Designing a nanobody against an HPt domain

An arginine on one of the target's helices offers a binder both a positive charge and a long stem to pack against. The target is an HPt domain-containing protein from unclassified Gammaproteobacteria, possibly just one domain of it, and the binder is a nanobody. All structures here are computer models, and all outcomes are predicted from them, not measured.

Target: MINLNYLKTIFGDDQKEINEFLNLFVNSAQKSVQEIEQATQNKNVRLLKFQLHKLKGSAGNSGFVKLADVCQQAEDHIEQQDWTLIARDCLEIKNYILRLENEVAKKSIACS

Starting nanobody: QVQLVESGGGLAKPGGSLRLSCVATGTIENILAMGWYRQAPGKDRELVAEIVAGFLINYADSVKGRFTISRDDAKNAVYLQMSDLKSEDTAVYYCNIEELPSLYNPRETDNYWGQGTRVTVSS

Structure prediction before any mutation:
């Protein structure tokens, strides 16, 4: 799920800087999930669109194409106002970020 | 191999309270939804309350303000606090857990049902 070749186009072979970036991305994405869940619970369409668009952009810029795709799927479900489908999308996003957090932790241990 | 065990049913008087519990045995990795359904004699099974994706709570209109659903993630348990009970609440209550078994097939889910716990509300 981590595209190292893509990240090297940005950071070169500096594995420490890549790991720091990945940790910052995971932390920011976890906060975005909390905002997305809260906006979904409150049925706040404007905030939900903003948070999903923001996470989609940062995921795409970081090479996490699948995560960006799930964010787009959630934006599409907003047009249908199907809050159960949107909540399901939130779970997919959350699970992706949890898996990524685990992979980043493993790489940090291996590099240290 | 997942089994759901309901408890807490019984006899109550109108205006009384009961608390239903449902505990899952076995391993459930990705819970999409946890909830309670009920079936009164001669009627179809109906949704009472559910928690979707761990945060979105839905109630049937007939129980809003009287029933509260909650969960305990450490125990894979779901609860239904029933207050201000009415004779119309008399039914067999079933626990349901919907599992999302794969992130790659997010529309395919597995459903697990308990055996049911009877609630009777009468004077």
């Amino acid at each position: 799920m981590i595209n190292l070749n893509y990240l090297k186009t940005i950071f070169g072979d500096d594995q420490k800087e890549i790991n720091e970036f990945l940790n910052l991305f995971v932390n920011s994405a976890q906060k975005s999930v909390q905002e997305i869940e809260q906006a979904t619970q409150n049925k706040n369409v404007r905030l939900l669109k903003f948070q999903l668009h923001k996470l989609k952009g940062s995921a795409g810029n970081s090479g996490f194409v699948k995560l960006a795709d799930v964010c787009q799927q959630a934006e599409d479900h907003i047009e249908q106002q199907d809050w159960t489908l949107i909540a399901r999308d939130c779970l997919e996003i959350k699970n992706y970020i949890l898996r990524l957090e685990n992979e980043v932790a493993k790489k940090s241990i291996a590099c240290s | 191999q997942v089994q759901l065990v309901e408890s807490g049913g019984g006899l109550a008087k109108p205006g009384g309270s009961l608390r239903l519990s449902c505990v899952a045995t076995g391993t459930i990795e990705n819970i999409l939804a946890m909830g309670w359904y009920r079936q009164a004699p001669g009627k179809d099974r109906e949704l009472v309350a559910e928690i979707v994706a761990g945060f979105l709570i839905n109630y049937a209109d007939s129980v809003k303000g009287r029933f509260t659903i909650s969960r305990d993630d450490a125990k894979n348990a779901v609860y239904l606090q029933m207050s201000d009970l009415k004779s119309e609440d008399t039914a067999v209550y079933y626990c349901n857990i919907e599992e999302l078994p794969s992130l790659y097939n997010p529309r395919e889910t597995d459903n697990y049902w308990g055996q049911g716990t009877r609630v009777t509300v009468s004077s």

Numbering runs sequentially along each chain, not by an antibody scheme. That arginine is target Arg88, and the nanobody meets its helix with the loops CDR1, CDR2 and CDR3. Each mutant is compared with the parent, the best design so far. Changed residues always belong to the nanobody, and the residues they touch to the target.

1. In CDR2, Phe55 packs against target Glu37, Thr40, Ala87 and Cys90, and Leu56 against Trp83 and Ala87. What follows from tyrosine in place of Phe55 and glycine in place of Leu56? Prediction: The mutant is a poorer predicted binder, with no reliable pose. Glycine removes the side chain covering Trp83 while tyrosine adds a hydroxyl to a packed ring, and either could be responsible.

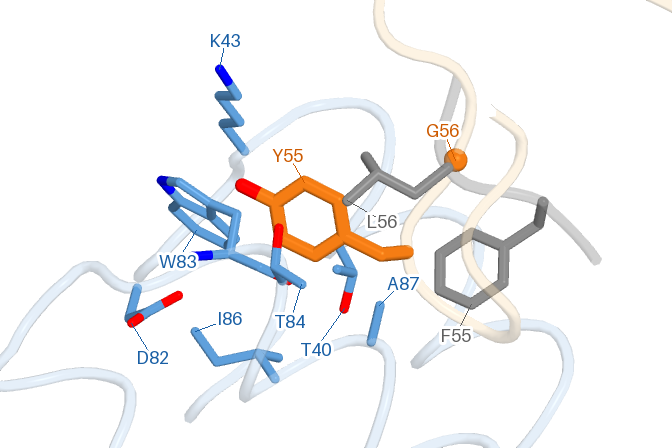
Tyr55 and Gly56 laid onto the parent's pose near target Thr40, Trp83 and Ala87, with old side chains gray, new ones orange and target residues blue. Here and below, any dashes link polar atoms that lie close in one sampled model; the text goes by what most predictions agree on, which may be fewer bonds.

2. Leu32 in CDR1 lies against target Arg88 and Leu91, while Arg107 in CDR3 grazes Arg88. How does aspartate in place of Leu32, with methionine in place of Arg107, compare? Prediction: The modelled interaction gets weaker, and the nanobody's placement becomes uncertain. Aspartate might pair with arginine, but it is probably a poor neighbour for nonpolar Leu91.

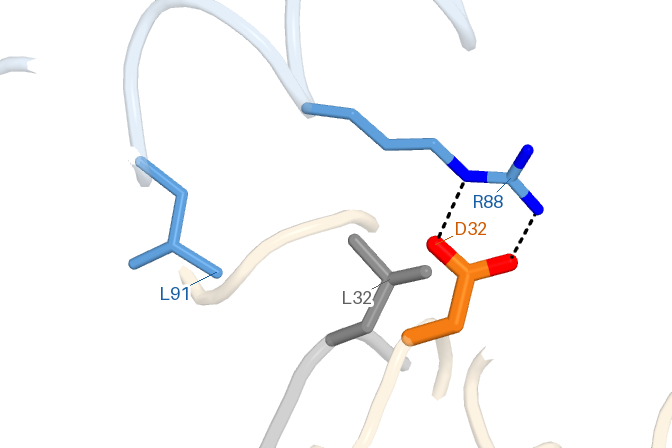
Aspartate in place of Leu32, with target Arg88 and Leu91.

3. Phe55 covers the patch around target Cys90, and Leu103 in CDR3 rests on Asn95 and Arg99. What about lysine in place of Phe55 and glutamine in place of Leu103? Prediction: The pair is predicted to destabilize the complex, and no trustworthy pose emerges. Both changes trade hydrophobic packing for polar groups, a cost that nearby Glu37 may not repay.

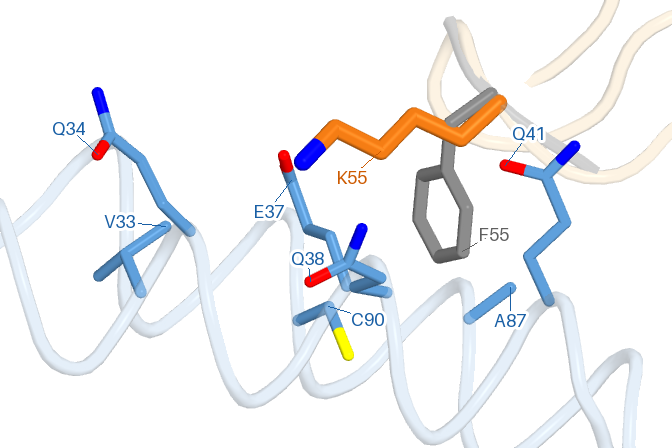
Lysine in place of Phe55, laid onto the parent's pose near target Glu37, Gln41 and Cys90.

4. Asn30 hydrogen-bonds to target Asn95, Leu100 brushes Arg88 and Leu91, and Tyr104 just reaches Arg99. What happens with tyrosine in place of Asn30, proline in place of Leu100 and leucine in place of Tyr104? Prediction: Predicted binding is weaker, with no dependable arrangement of the chains. Proline could bend CDR3 unfavourably, or tyrosine could crowd the space Asn30 occupied, but the effects cannot be separated.

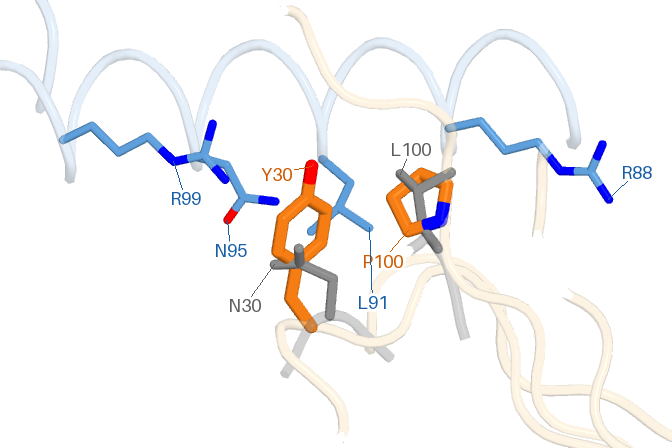
Tyrosine in place of Asn30 and proline in place of Leu100, with target Arg88, Leu91 and Asn95.

5. Leu100 makes only glancing contact, whereas Leu103 packs against target Asn95 and Arg99. How do tyrosine in place of Leu100 and methionine in place of Leu103 fare? Prediction: This is a poorer predicted binder, and its position is unresolved. No contacts explain the result, though a bulky ring at 100 might disturb the loop.

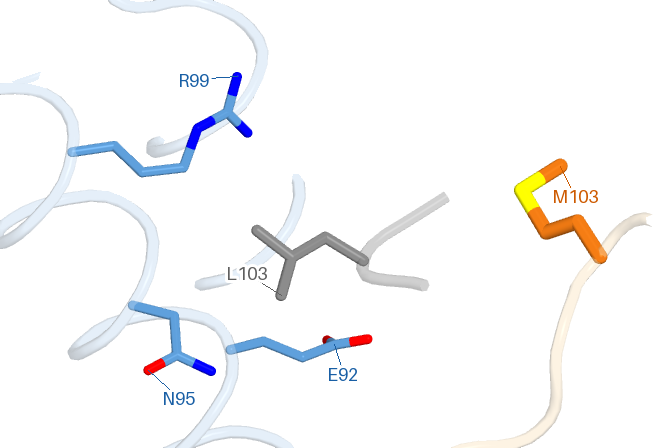
Methionine in place of Leu103, laid onto the parent's pose near target Glu92, Asn95 and Arg99.

6. Phe55 has target Glu37 among its neighbours, and Thr109 in CDR3 skims Arg88. What is the effect of arginine in place of Phe55 and serine in place of Thr109? Prediction: The modelled interaction gets weaker and lacks a credible pose. As with lysine, a flexible charged chain may be no substitute for a flat ring over Ala87 and Cys90.

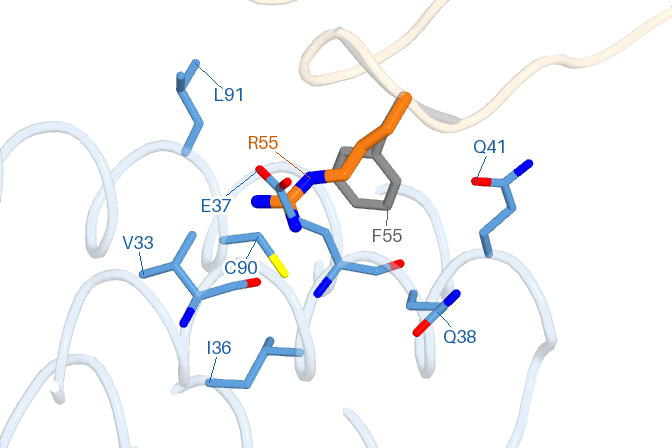
Arginine in place of Phe55, laid onto the parent's pose near target Glu37, Gln41 and Cys90.

7. Leu32 touches target Arg88 and Leu91, and Phe55 lies between Glu37 and Ala87. What if they swap, with phenylalanine in place of Leu32 and leucine in place of Phe55? Prediction: The exchange is predicted to destabilize the complex, leaving the docking in doubt. Both positions stay hydrophobic, so shape probably matters: the ring may be too large at 32, or leucine too small at 55.

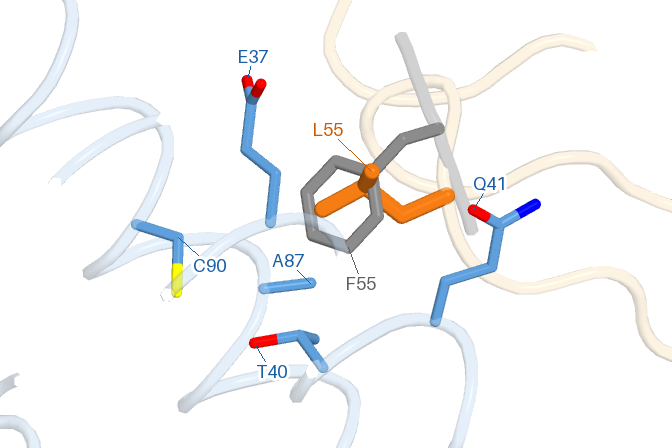
Leucine in place of Phe55, with target Glu37, Thr40, Ala87 and Cys90.

8. Phe55 and Leu56 share target Ala87, Leu56 also meets Trp83, and Arg107 grazes Arg88. What comes of tyrosine in place of Phe55, threonine in place of Leu56 and lysine in place of Arg107? Prediction: Predicted binding is weaker, and no pose is well supported. Lysine keeps the charge at 107, so the added CDR2 hydroxyls are the likelier cause.

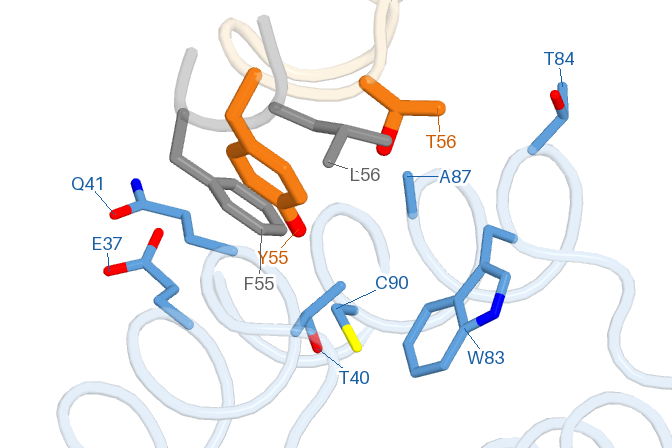
Tyrosine in place of Phe55 and threonine in place of Leu56, with target Thr40, Trp83 and Ala87.

9. Ile31 in CDR1 only brushes target Leu91, while Phe55 spans Glu37, Thr40, Ala87 and Cys90. How about phenylalanine in place of Ile31 and threonine in place of Phe55? Prediction: The mutant is a poorer predicted binder and cannot be placed reliably. Threonine is probably too short to cover that patch, although the new ring at 31 may also interfere.

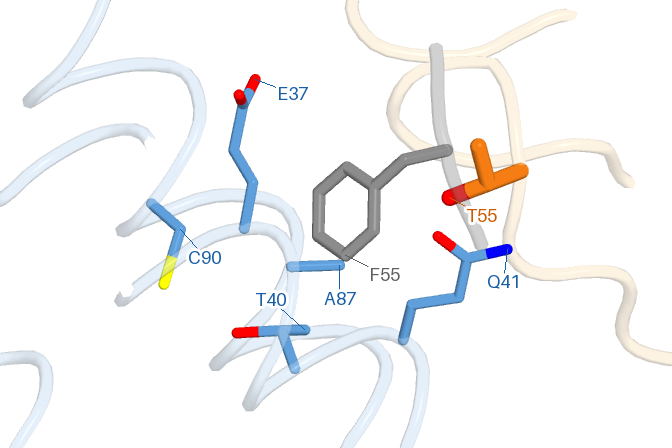
Threonine in place of Phe55, with target Glu37, Thr40, Ala87 and Cys90.

10. Ala53 and Phe55 both pack against target Ala87. What do serine in place of Ala53 and tyrosine in place of Phe55 do? Prediction: The modelled interaction gets weaker, with no convincing pose. Each change adds only a hydroxyl, which suggests that this patch poorly accommodates polar groups. The starting nanobody is still the parent.

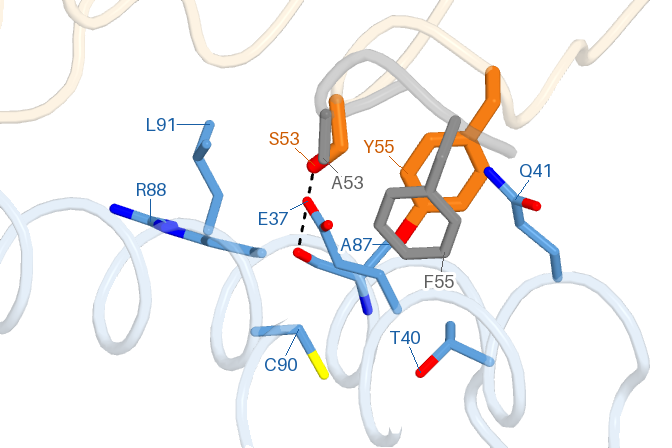
Serine in place of Ala53 and tyrosine in place of Phe55, with target Glu37, Ala87 and Leu91.

11. Leu103 rests on target Asn95 and Arg99. Pro106 packs against Glu92 and hydrogen-bonds through its backbone to Arg88, which Arg107 grazes. What results from proline in place of Leu103, valine in place of Pro106 and tyrosine in place of Arg107? Prediction: Predicted binding is far stronger, and all three changes pass to the new parent. Pro103 packs against Asn95 and makes a backbone hydrogen bond to it, while Asn30 loses its bond there. Val106 keeps proline's contacts and adds packing on Arg88. Tyr107 lies against Leu85 and Arg88 and hydrogen-bonds to His77 and Asp89. Nanobody Tyr104 also gains Asn95 and Tyr96, and Ala53 gains Leu91. Moving the proline may reshape CDR3, and removing a positive charge beside Arg88 may help, but no change can be credited alone.

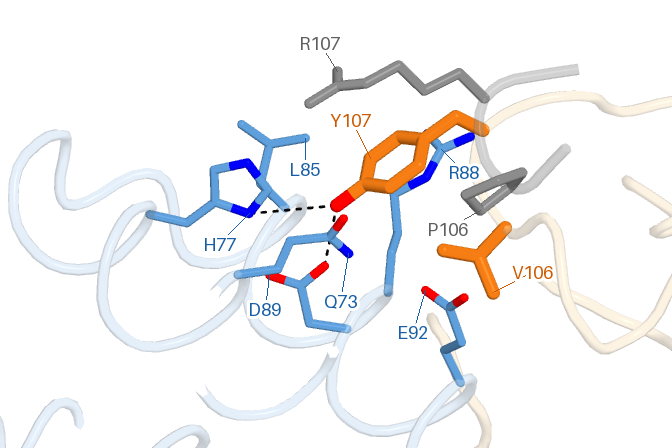
Tyrosine in place of Arg107 and valine in place of Pro106, with target His77, Leu85, Arg88, Asp89 and Glu92.

12. Phe55 still covers the patch around target Cys90, and Val106 sits against Arg88 and Glu92. How does this parent respond to tyrosine in place of Phe55 and tyrosine in place of Val106? Prediction: The mutant is a far poorer predicted binder, with no reliable pose. Every mutant with Tyr55 has fared badly, pointing to its hydroxyl, though bulk at 106 may share the blame.

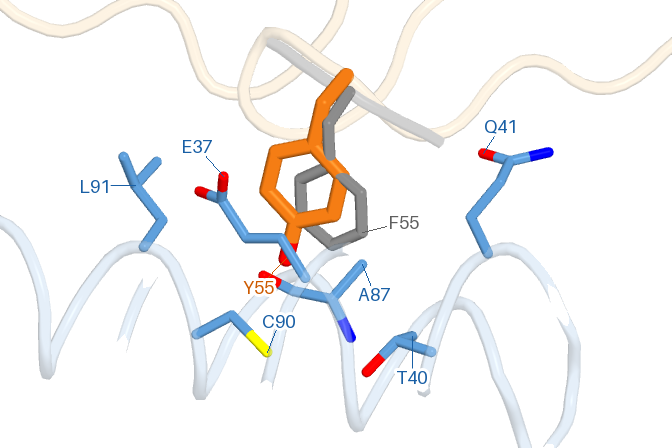
Tyrosine in place of Phe55, laid onto the parent's pose near target Glu37, Thr40 and Cys90.

13. Leu32 now packs only against target Arg88, and Tyr104 against Asn95, Tyr96 and Arg99. What follows from valine in place of Leu32 and leucine in place of Tyr104? Prediction: The modelled interaction gets stronger, and both changes are kept. Val32 meets Arg88 and Leu91, while Leu104 retains tyrosine's partners. Nanobody Val52 picks up Ala87, and Tyr107 gains a hydrogen bond to the Leu85 backbone. Smaller hydrophobic side chains may let the loops settle closer. Leu104 also appeared in mutant 4, but with different companions and another CDR3.

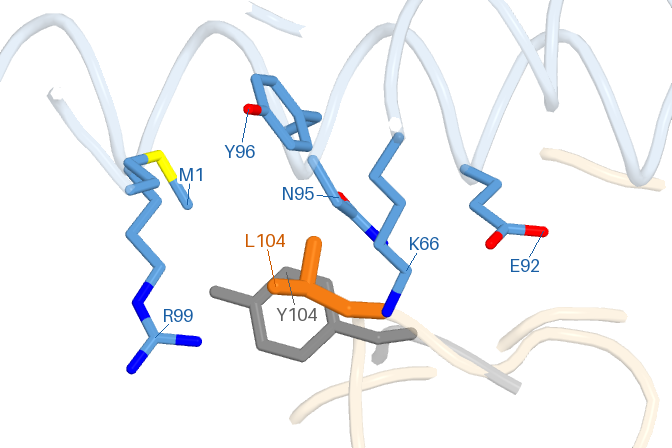
Leucine in place of Tyr104, with target Asn95, Tyr96 and Arg99.

14. In CDR3, Leu100 skims target Leu91 and Asn95, and Ser102 has no lasting contact. What about alanine in place of Leu100 and aspartate in place of Ser102? Prediction: These changes are predicted to stabilize the complex and are carried forward. Ala100 makes no steady contact and Asp102 only brushes Arg99, but the Val106 backbone gains a hydrogen bond to Glu92. Less bulk may ease the loop's fit, and the negative charge may complement Arg99, although no salt bridge appears.

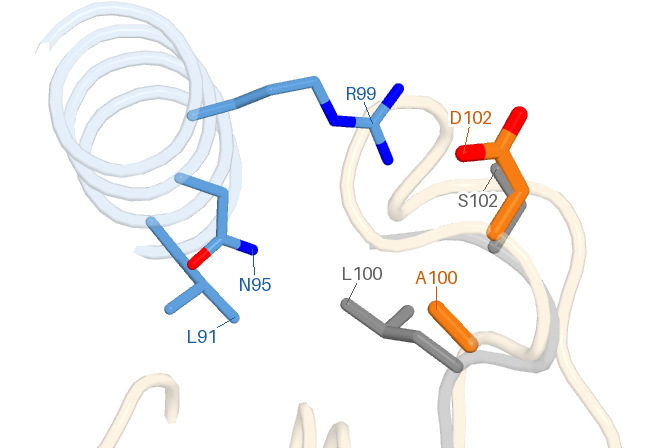
Alanine in place of Leu100 and aspartate in place of Ser102, with target Leu91, Asn95 and Arg99.

15. Val106 packs against target Arg88, Leu91 and Glu92, with backbone hydrogen bonds to Arg88 and Glu92. Tyr107 contacts Leu85, Arg88 and Asp89. What happens with tyrosine in place of Val106 and histidine in place of Tyr107? Prediction: Predicted binding is weaker. Tyr106 still packs against Leu91 and Glu92 and hydrogen-bonds to Asn95, but the backbone bonds disappear, and His107 finds no steady partner. Pro103 loses its bond to Asn95, Leu104 its packing there, and Val52 its contact with Ala87. The ring at 106 may displace the loop, while histidine may be too short to anchor it.

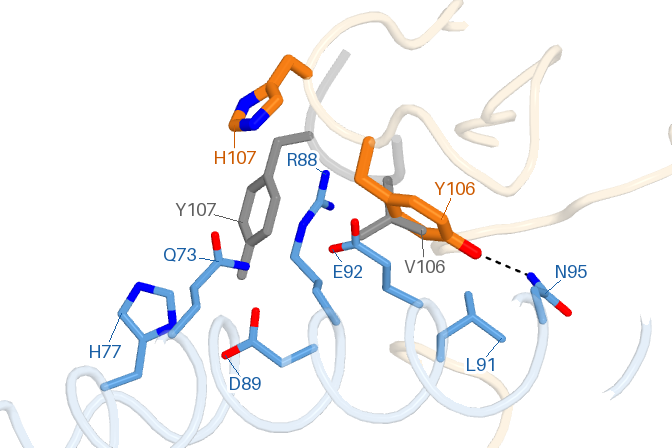
Tyrosine in place of Val106 and histidine in place of Tyr107, with target Arg88, Asp89, Glu92 and Asn95.

16. Leu104 lies on target Asn95, Tyr96 and Arg99, Val106 on Arg88, Leu91 and Glu92, and Thr109 skims Arg88. How do tyrosine in place of Leu104, threonine in place of Val106 and isoleucine in place of Thr109 compare? Prediction: The mutant is a poorer predicted binder. Tyr104 and Ile109 keep their predecessors' contacts. Thr106 adds hydrogen bonds to Glu92 and the Arg88 backbone but stops packing against Arg88. Those bonds may not repay the cost of burying a hydroxyl, and restoring Tyr104 may undo part of an earlier gain.

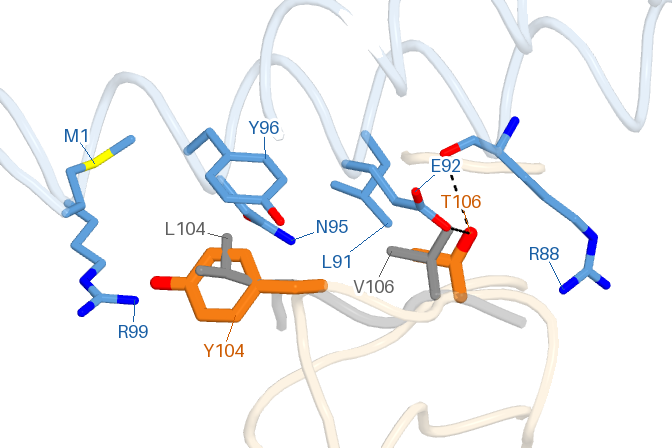
Threonine in place of Val106 and tyrosine in place of Leu104, with target Arg88, Glu92, Tyr96 and Arg99.

17. Val32 packs against target Arg88 and Leu91, and Pro103 holds Asn95 through packing and a backbone hydrogen bond. What is the effect of lysine in place of Val32 and tyrosine in place of Pro103? Prediction: The modelled interaction gets far weaker. Both new residues keep the old contacts, but Lys32 brings a positive charge close to Arg88. Val106 loses its backbone bonds to Arg88 and Glu92, and Leu104 leaves Asn95. Charge repulsion is a likely cause, and losing proline's rigidity may add to it.

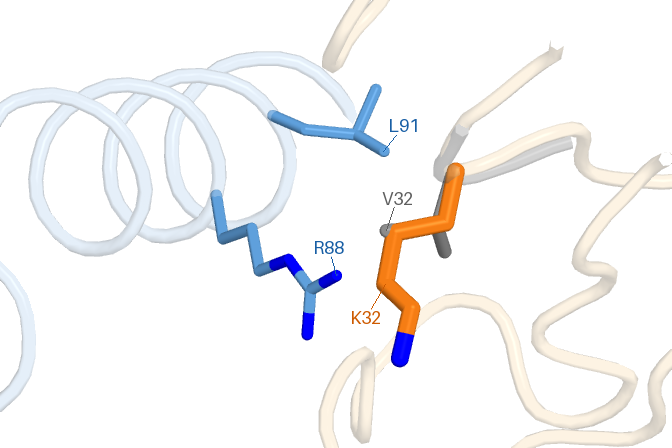
Lysine in place of Val32, with target Arg88 and Leu91.

The best design is mutant 14, a far better predicted binder than the start, with a confidently modelled interface. It carries Val32, Ala100, Asp102, Pro103, Leu104, Val106 and Tyr107.

Final nanobody: QVQLVESGGGLAKPGGSLRLSCVATGTIENIVAMGWYRQAPGKDRELVAEIVAGFLINYADSVKGRFTISRDDAKNAVYLQMSDLKSEDTAVYYCNIEEAPDPLNVYETDNYWGQGTRVTVSS

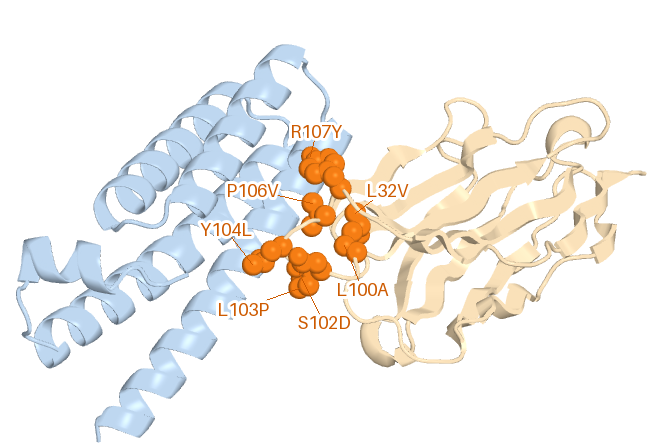
The whole final complex, with the target pale blue, the nanobody pale orange and side chains that differ from the start as orange spheres.

The predictions favor surrounding target Arg88 with compact hydrophobic side chains at nanobody positions 32 and 106, a tyrosine at 107 that also reaches Leu85 and Asp89, and the salt bridge from Glu98. Along the same helix, they favor Pro103 against Asn95 and Leu104 against Asn95, Tyr96 and Arg99, with the CDR3 backbone hydrogen-bonded to Arg88, Glu92 and Asn95. A small residue at 100 and aspartate at 102 suit this arrangement.

In CDR2, they favor keeping Phe55 over target Glu37, Thr40, Gln41, Ala87 and Cys90, supported by nonpolar Val52, Ala53 and Leu56 and by a hydrogen bond from Asn58 to target Thr84. They disfavor any tested replacement of Phe55, added hydroxyls at 53 or 56, charge or a large ring at 32, and tyrosine or threonine at 106. Since every mutant combines changes, these preferences are inferred from combinations.